Mutations in a nanobody directed at a Microbacterium DUF559 domain-containing protein

The surface that the nanobody covers is a largely hydrophobic patch, formed by helices and strands of the target and bordered by an acidic loop near its N terminus. The target is a DUF559 domain-containing protein from Microbacterium. All structures and outcomes described here are computer predictions, and none has been measured.

Target sequence: MTAELPEPVLNYDVTDNAGRFLACIDLAYPDAKIAIEYMGQHHGKQYARDVERVERLRAAGWIVIQVSSTLLFTTPNELVARVRTALLSRGWKG

Starting nanobody: QVQLQESGGGLVQAGGSLRLSCAASGSIDSSQSMGWYRQAPGKQREFVAISIDGLKFYAGSVKGRFTISRDNAKNTVYLQMNSLEPEDTAVYYCNVRVNGRNYWGQGTQVTVSA

A model of the two together, with the target as the first chain:
């Protein structure tokens, strides 16, 4: 029997050890350091900022799962599976 | 095969609120997505919000103003729309994905007057 995913924290602010702001995460599991990021249409400098933001989060130990509108429309269960796998890898009992 | 029935649309002044409902036929479990899309005149249908397995996602244009919720026991998804703007005027469609197929409701008109 597969349990429903735990409730994530919305709009979670991540800070580094010095208290500096790193990112605001759409859906987060802070104890597990899992970020779920909805990626709208991104072009030019917005894309570069998103890449740098994801790199900062990953360097701080976060698993970052990026979500597009296409993924949500076509294969939303694949997203759920990726989140479940990440949670299990971080100690969630399932 | 899934049938969807939307309700709750209408005419509202800017700054107002509406709550849309969409009831699905048959049993829809939490692992199956339910959501909302909208289409304004002359534009393509665009994503508004989706709920799947406890996760909720919103288009940037509605984040903070709209809230999706669902009642799995009633196979119903809701969209609470607050602080409505004229740009939110559109036909709102309920969507459910079951067994790899997307099902759509008939749509409900939301009109926001200045």
């Amino acid at each position: 029997m597969t349990a429903e995913l735990p409730e994530p924290v919305l709009n979670y602010d991540v800070t580094d050890n010095a208290g500096r702001f790193l990112a605001c995460i759409d859906l987060a599991y802070p104890d597990a350091k899992i970020a779920i990021e909805y990626m709208g249409q991104h072009h030019g400098k917005q894309y570069a900022r998103d890449v740098e933001r994801v790199e900062r989060l990953r360097a701080a130990g976060w698993i970052v799962i990026q979500v597009s509108s296409t993924l949500l429309f076509t294969t939303p269960n694949e997203l759920v599976a990726r989140v479940r796998t990440a949670l299990l890898s971080r100690g969630w009992k399932g | 095969q899934v049938q969807l029935q939307e309700s709750g649309g209408g005419l509202v002044q800017a700054g107002g609120s509406l709550r849309l409902s969409c009831a699905a036929s048959g049993s829809i479990d939490s692992s199956q997505s339910m959501g909302w899309y909208r289409q304004a005149p002359g534009k393509q249908r665009e994503f508004v919000a989706i709920s799947i397995d406890g996760l909720k996602f919103y288009a940037g244009s509605v984040k903070g103003r709209f809230t999706i919720s669902r009642d799995n026991a009633k196979n119903t998804v809701y969209l609470q729309m607050n602080s409505l703007e004229p740009e939110d005027t559109a036909v709102y469609y309920c969507n459910v994905r079951v067994n790899g197929r997307n099902y759509w409701g008939q749509g409900t008109q939301v009109t926001v007057s200045a």

Residues are numbered sequentially along each chain, without an antibody numbering scheme. Every mutation is in the binder, and each candidate is built on and compared with the running best, initially the starting nanobody.

On the matter of p.Leu55Lys, predicted binding suffers. The binder's Leu55, in CDR2, lies among target Leu5, Pro8, Leu27 and Ile36. With lysine there, no reliable pose emerges, so its contacts are unknown. Burying a charge among these nonpolar side chains is probably costly, and leucine stays.

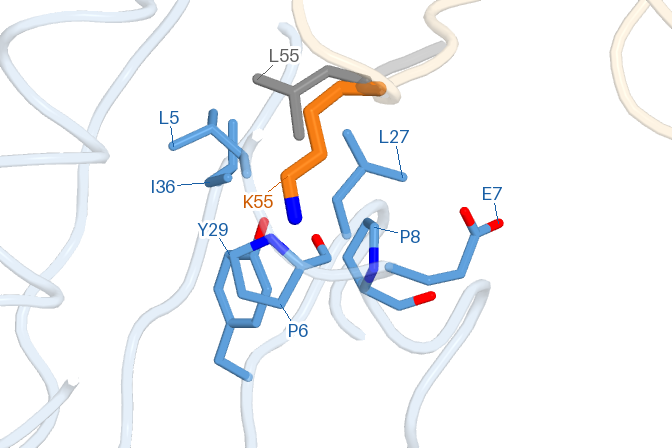
p.Leu55Lys laid onto the starting pose near target Leu5, Pro8, Leu27 and Ile36, with the old side chain gray, the new one orange and target residues blue. Each close-up shows one of several predicted models, with close polar atoms joined by dashes; the text counts only contacts that most of the models share.

The prediction for p.Phe57Trp places it below the running best. The binder's Phe57, also in CDR2, fills a pocket lined by target Leu27, Ile36, Val67, Leu72 and Leu79. The tryptophan variant cannot be placed with confidence. Its larger ring may not fit, and phenylalanine is retained.

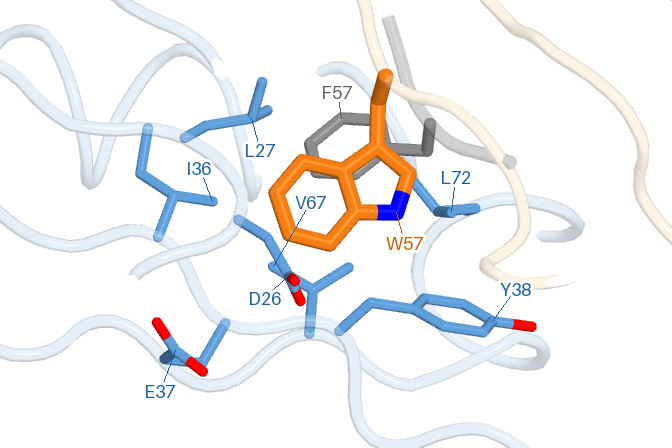
p.Phe57Trp near target Leu27, Ile36, Val67 and Leu72.

After p.Asn102Trp, the binder is expected to match the running best in affinity. Both side chains at this CDR3 position rest against target Phe73 and hydrogen-bond to its backbone. Elsewhere, contacts with target Leu27, Pro76 and Asn77 lapse. The extra bulk brings no evident benefit and is not adopted.

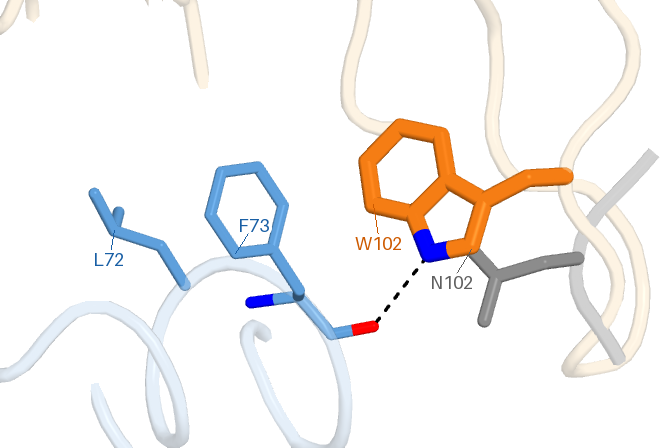
p.Asn102Trp beside target Leu72 and Phe73.

The p.Phe57His + p.Tyr58Phe variant is predicted to bind the target worse. It has no dependable pose and is set aside. In CDR2, the binder's Tyr58 only grazes target Tyr38, whereas Phe57 occupies the hydrophobic pocket. The smaller, more polar histidine is thus the likelier cause, although the two mutations are not tested separately.

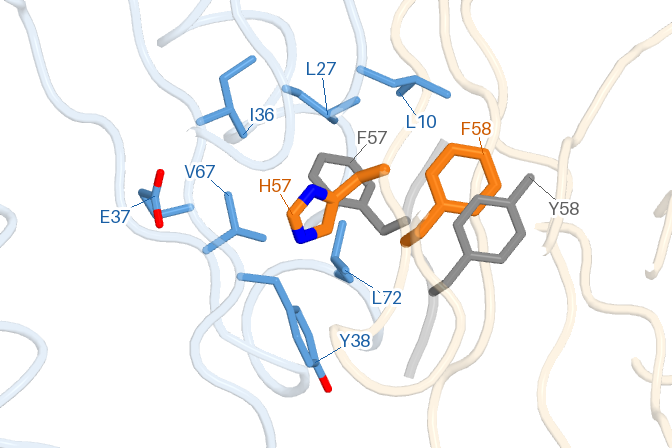
p.Phe57His + p.Tyr58Phe near target Leu27, Ile36, Tyr38 and Leu72.

Introduced into this binder, p.Phe57Tyr is a setback for predicted binding. Adding just a hydroxyl to the ring again leaves the pose uncertain. The pocket around target Leu27, Ile36 and Val67 seems to accept neither added size nor polarity, so the starting nanobody remains the running best.

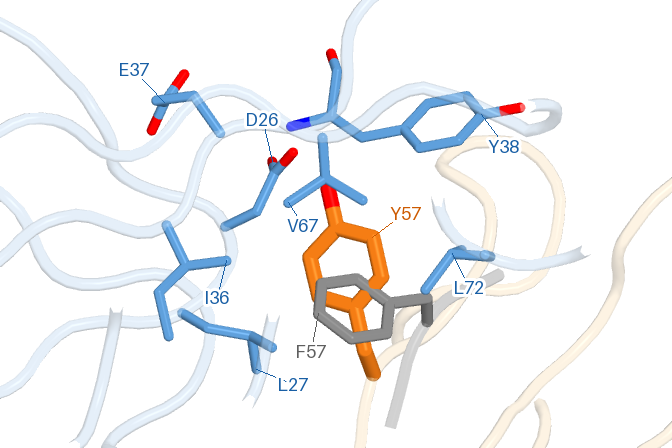
p.Phe57Tyr near target Leu27, Ile36, Val67 and Leu72.

p.Asp53Asn + p.Gly54Arg yields a binder predicted to grip the target far more firmly. In CDR2, Asp53 forms a salt bridge with target Arg84 but sits close to the like-charged Glu4. Asn53 gives up both interactions, keeps the hydrogen bond to the backbone of target Leu5 and adds one to that of Ala3. Where the binder's Gly54 only brushes the target, Arg54 forms salt bridges with its Glu4 and Glu7. A better match to the acidic loop is plausible, but neither mutation can be credited alone. Both are carried forward.

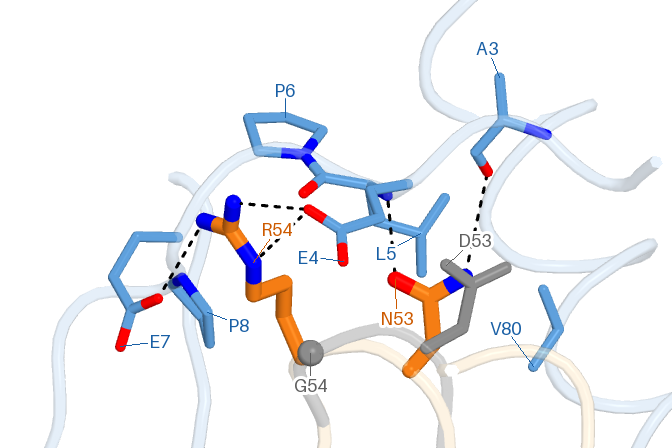
p.Asp53Asn + p.Gly54Arg along target Ala3, Glu4, Leu5 and Glu7.

With p.Asp29Trp + p.Asn53Tyr, modelled binding suffers. The binder's Asp29, in CDR1, hardly reaches target Met1, and tryptophan finds no lasting partner. Tyr53 lies against target Thr2, Glu4 and Val80 but lacks the asparagine's backbone hydrogen bonds, while the neighboring binder Ile52 loses target Asn77 and Val80. Either mutation could be responsible, and neither is kept.

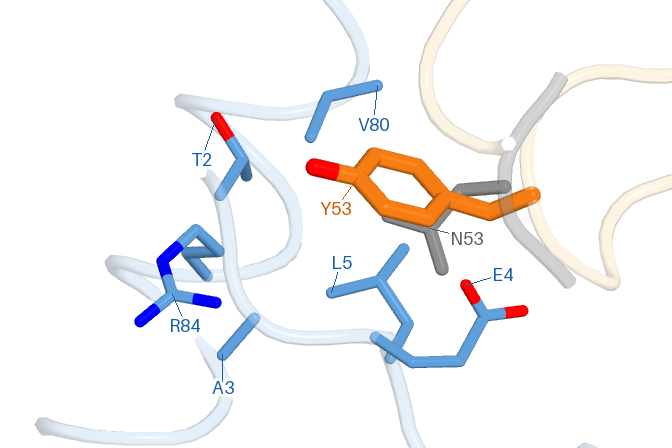
p.Asn53Tyr near target Thr2, Glu4 and Val80.

The prediction for p.Leu55Ile puts it far below the running best. The binder's Leu55 here contacts target Leu5, Leu27 and Leu79. Isoleucine keeps only Leu5 of these and picks up Val83, and the salt bridge from binder Arg54 to target Glu7 disappears. Since the two side chains are similarly hydrophobic, shape appears to matter too, and leucine is retained.

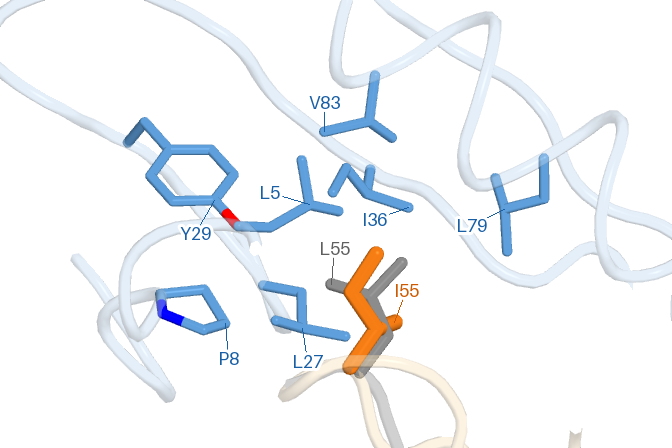
p.Leu55Ile among target Leu5, Leu27, Leu79 and Val83.

After p.Asn53Phe, the computed affinity is on a par with the running best. The ring lies on target Thr2, Glu4, Leu5 and Val80. The asparagine's backbone hydrogen bonds are lost, but binder Arg54 now makes one to target Leu5. These changes may offset each other, and Asn53 stays.

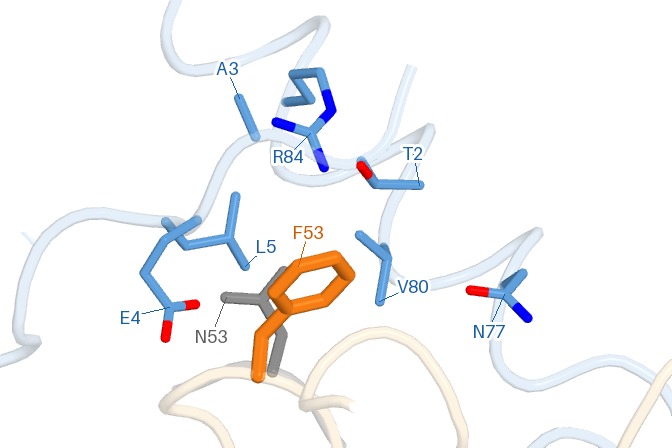
p.Asn53Phe near target Thr2, Glu4, Leu5 and Val80.

The p.Asn102Glu variant is expected to bind the target about as well. Glutamate loses the asparagine's hold on target Phe73 and makes no steady contact, while binder Phe47 and Ile50 come to touch Phe73. Together with the tryptophan result, this suggests that position 102 is permissive. The mutation is not taken up.

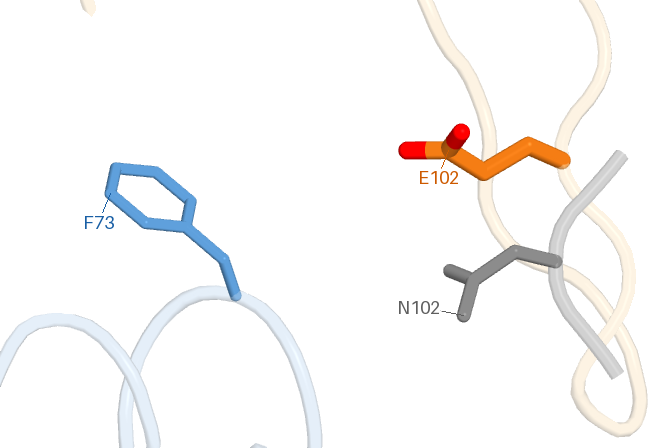
p.Asn102Glu near target Phe73.

In this binder, p.Asn53Ile is a large setback for predicted binding and is dropped. Isoleucine still touches target Glu4, Leu5 and Val80 but makes no hydrogen bond to the Ala3 or Leu5 backbone. Phenylalanine lacks those bonds too and is tolerated, so contacts alone do not explain the loss. Branching close to the main chain may suit this part of CDR2 poorly.

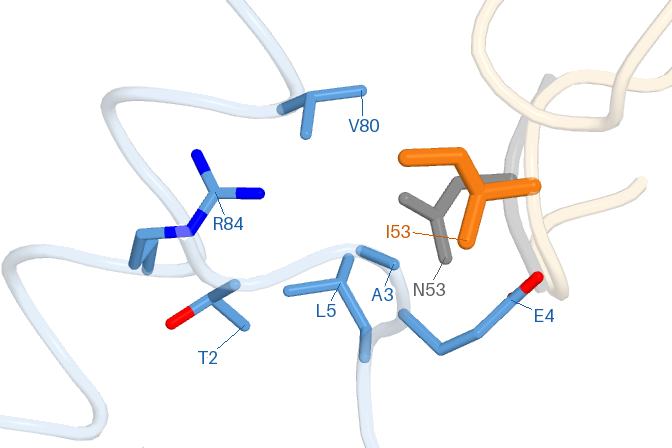
p.Asn53Ile near target Ala3, Glu4, Leu5 and Val80.

p.Ser31Asp yields a binder that is predicted to grip the target more firmly than the running best. In CDR1, Ser31 makes a backbone hydrogen bond with target Asn77. Aspartate instead forms a salt bridge with target Arg84, which lost its binder partner when Asp53 was replaced. That pairing may account for the gain, and Asp31 is carried forward.

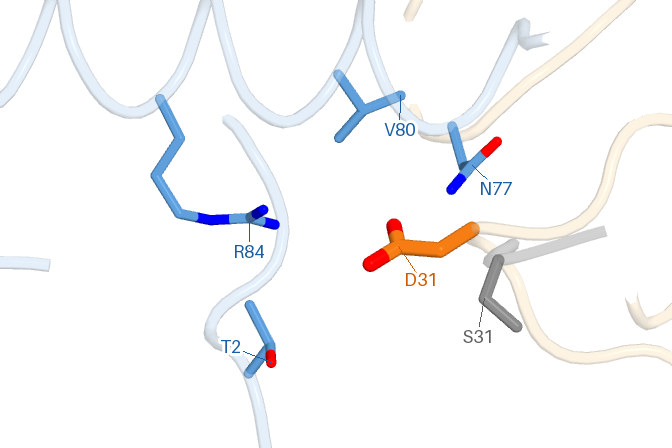
p.Ser31Asp near target Thr2, Asn77 and Arg84.

As for p.Arg97Asn, predicted binding improves. In CDR3, Arg97 hydrogen-bonds to the backbone of target Phe73 and Thr74 and leans on Thr74 and Pro76. Asparagine keeps only the Phe73 bond and the Pro76 contact, while binder Phe57 gains a contact with target Tyr38. The shorter, neutral side chain may let the binder seat better, though the contacts do not establish this. Asn97 joins the running best.

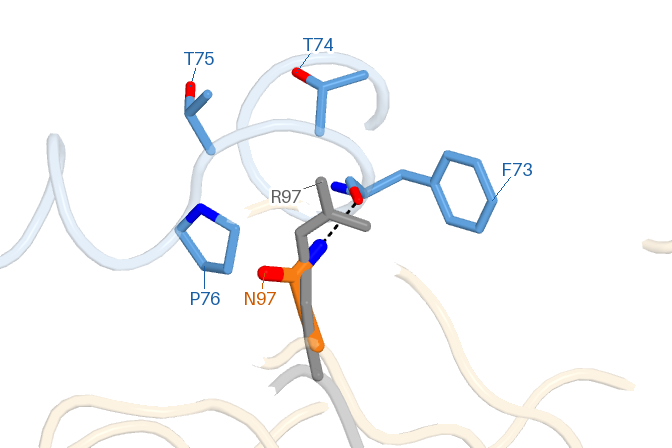
p.Arg97Asn beside target Phe73, Thr74 and Pro76.

The prediction for p.Arg54Asn places it level with the running best. Asparagine gives up the salt bridges to target Glu4 and Glu7 and hydrogen-bonds to the backbone of Leu5 instead. The bridges therefore seem replaceable, which cautions against attributing the earlier gain at positions 53 and 54 to them alone. Arg54 stays.

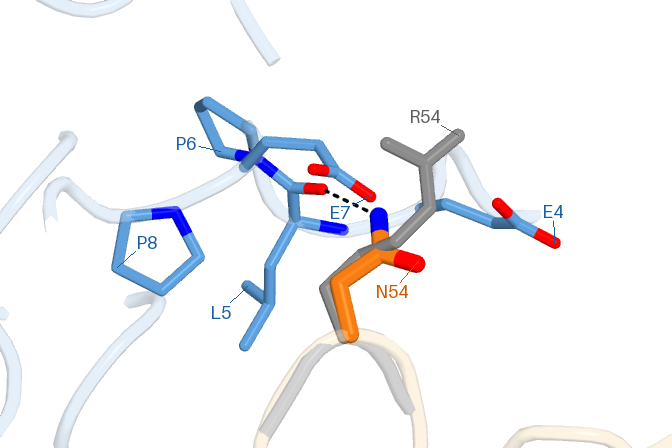
p.Arg54Asn near target Glu4, Leu5 and Glu7.

After p.Asp31Ser + p.Ile50Leu, the binder is expected to show much the same affinity. In the running best, Asp31 engages target Thr2 and Arg84, whereas serine only skims Asn77. At CDR2 position 50, leucine rests on target Leu72 as isoleucine does. A new hydrogen bond from binder Ser30 to target Glu4 may compensate, or Asp31 may matter less in this background. The pair is not adopted.

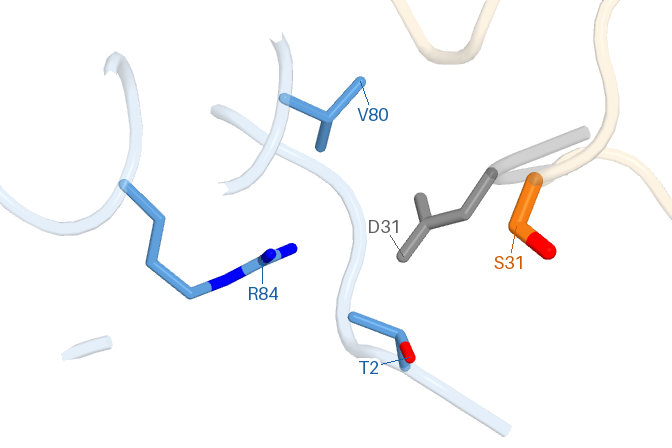
p.Asp31Ser near target Thr2, Val80 and Arg84.

The p.Ser30Tyr + p.Phe57Lys variant is predicted to bind the target far worse and is discarded. In CDR1, tyrosine settles against target Glu4, which serine scarcely reaches. Lys57 keeps target Tyr38 and Leu72 but loses Leu27, Ile36, Val67 and Leu79. Vacating the hydrophobic pocket is the likelier cause, in line with the other mutations at 57, although Tyr30 is not tested alone.

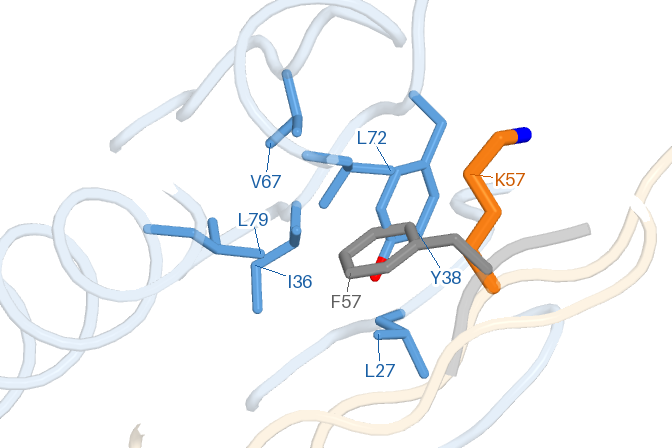
p.Phe57Lys near target Leu27, Ile36, Tyr38, Val67, Leu72 and Leu79.

Introduced into CDR3, p.Gly100Thr is a neutral change for predicted binding. Glycine just brushes target Thr74, and threonine is only marginally in contact with Thr74, Thr75 and Asn77. The position seems too peripheral for this small addition to matter, and glycine remains.

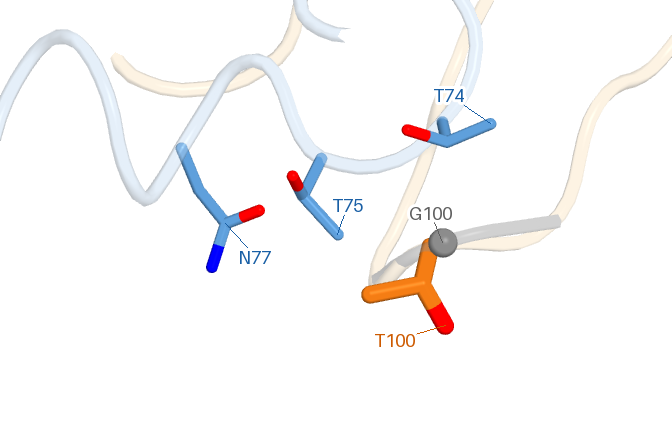
p.Gly100Thr near target Thr74, Thr75 and Asn77.

p.Asn53Glu yields a binder modelled to grip the target about as firmly as the running best. Glutamate keeps the asparagine's hydrogen bond to the target Leu5 backbone, touches Val80 and forms a salt bridge with Arg84, but lies near the like-charged Glu4. Binder Asp31 meanwhile loses target Arg84 and Thr2, so one salt bridge apparently just replaces another. An acid at 53 is thus tolerable here, but Asn53 is kept.

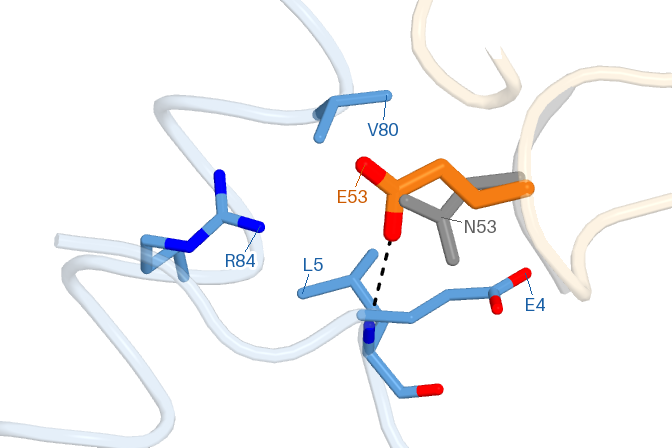
p.Asn53Glu near target Glu4, Leu5, Val80 and Arg84.

The best design overall carries p.Ser31Asp + p.Asp53Asn + p.Gly54Arg + p.Arg97Asn. It is predicted to bind far better than the starting nanobody, and its interface is modelled with confidence.

Final nanobody: QVQLQESGGGLVQAGGSLRLSCAASGSIDSDQSMGWYRQAPGKQREFVAISINRLKFYAGSVKGRFTISRDNAKNTVYLQMNSLEPEDTAVYYCNVNVNGRNYWGQGTQVTVSA

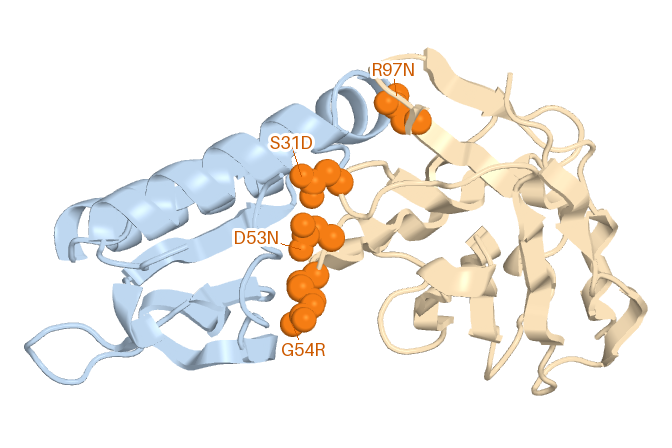
The final complex, with the target pale blue, the binder pale orange and the side chains that differ from the start as orange spheres.

The predictions favor a binder whose CDR2 fills the target's hydrophobic patch with closely fitting side chains. They prefer phenylalanine at binder position 57, against target Leu27, Ile36, Tyr38, Val67, Leu72 and Leu79, and leucine at 55, against target Leu5, Leu27, Ile36 and Leu79. The binder's Ile50, Ile52 and framework residues Tyr37, Phe47 and Trp104 extend the packing over target Leu72, Phe73, Pro76 and Val80, and its Lys63 pairs with target Asp26. Of these supporting residues, only Ile50 is varied.

At the rim, the predictions favor binder Asn53 together with Arg54 along the target's acidic loop, although phenylalanine or glutamate at 53, or asparagine at 54, serves about as well. They favor a compact, neutral asparagine over arginine at 97, beside target Phe73 and Pro76. Less firmly, they favor aspartate at 31 to meet target Arg84, where a second acid adds nothing. Binder positions 100 and 102 tolerate the mutations tried. The changes to avoid, on these predictions, are charge at 55, larger or more polar side chains at 57, and β-branched isoleucine at either 53 or 55.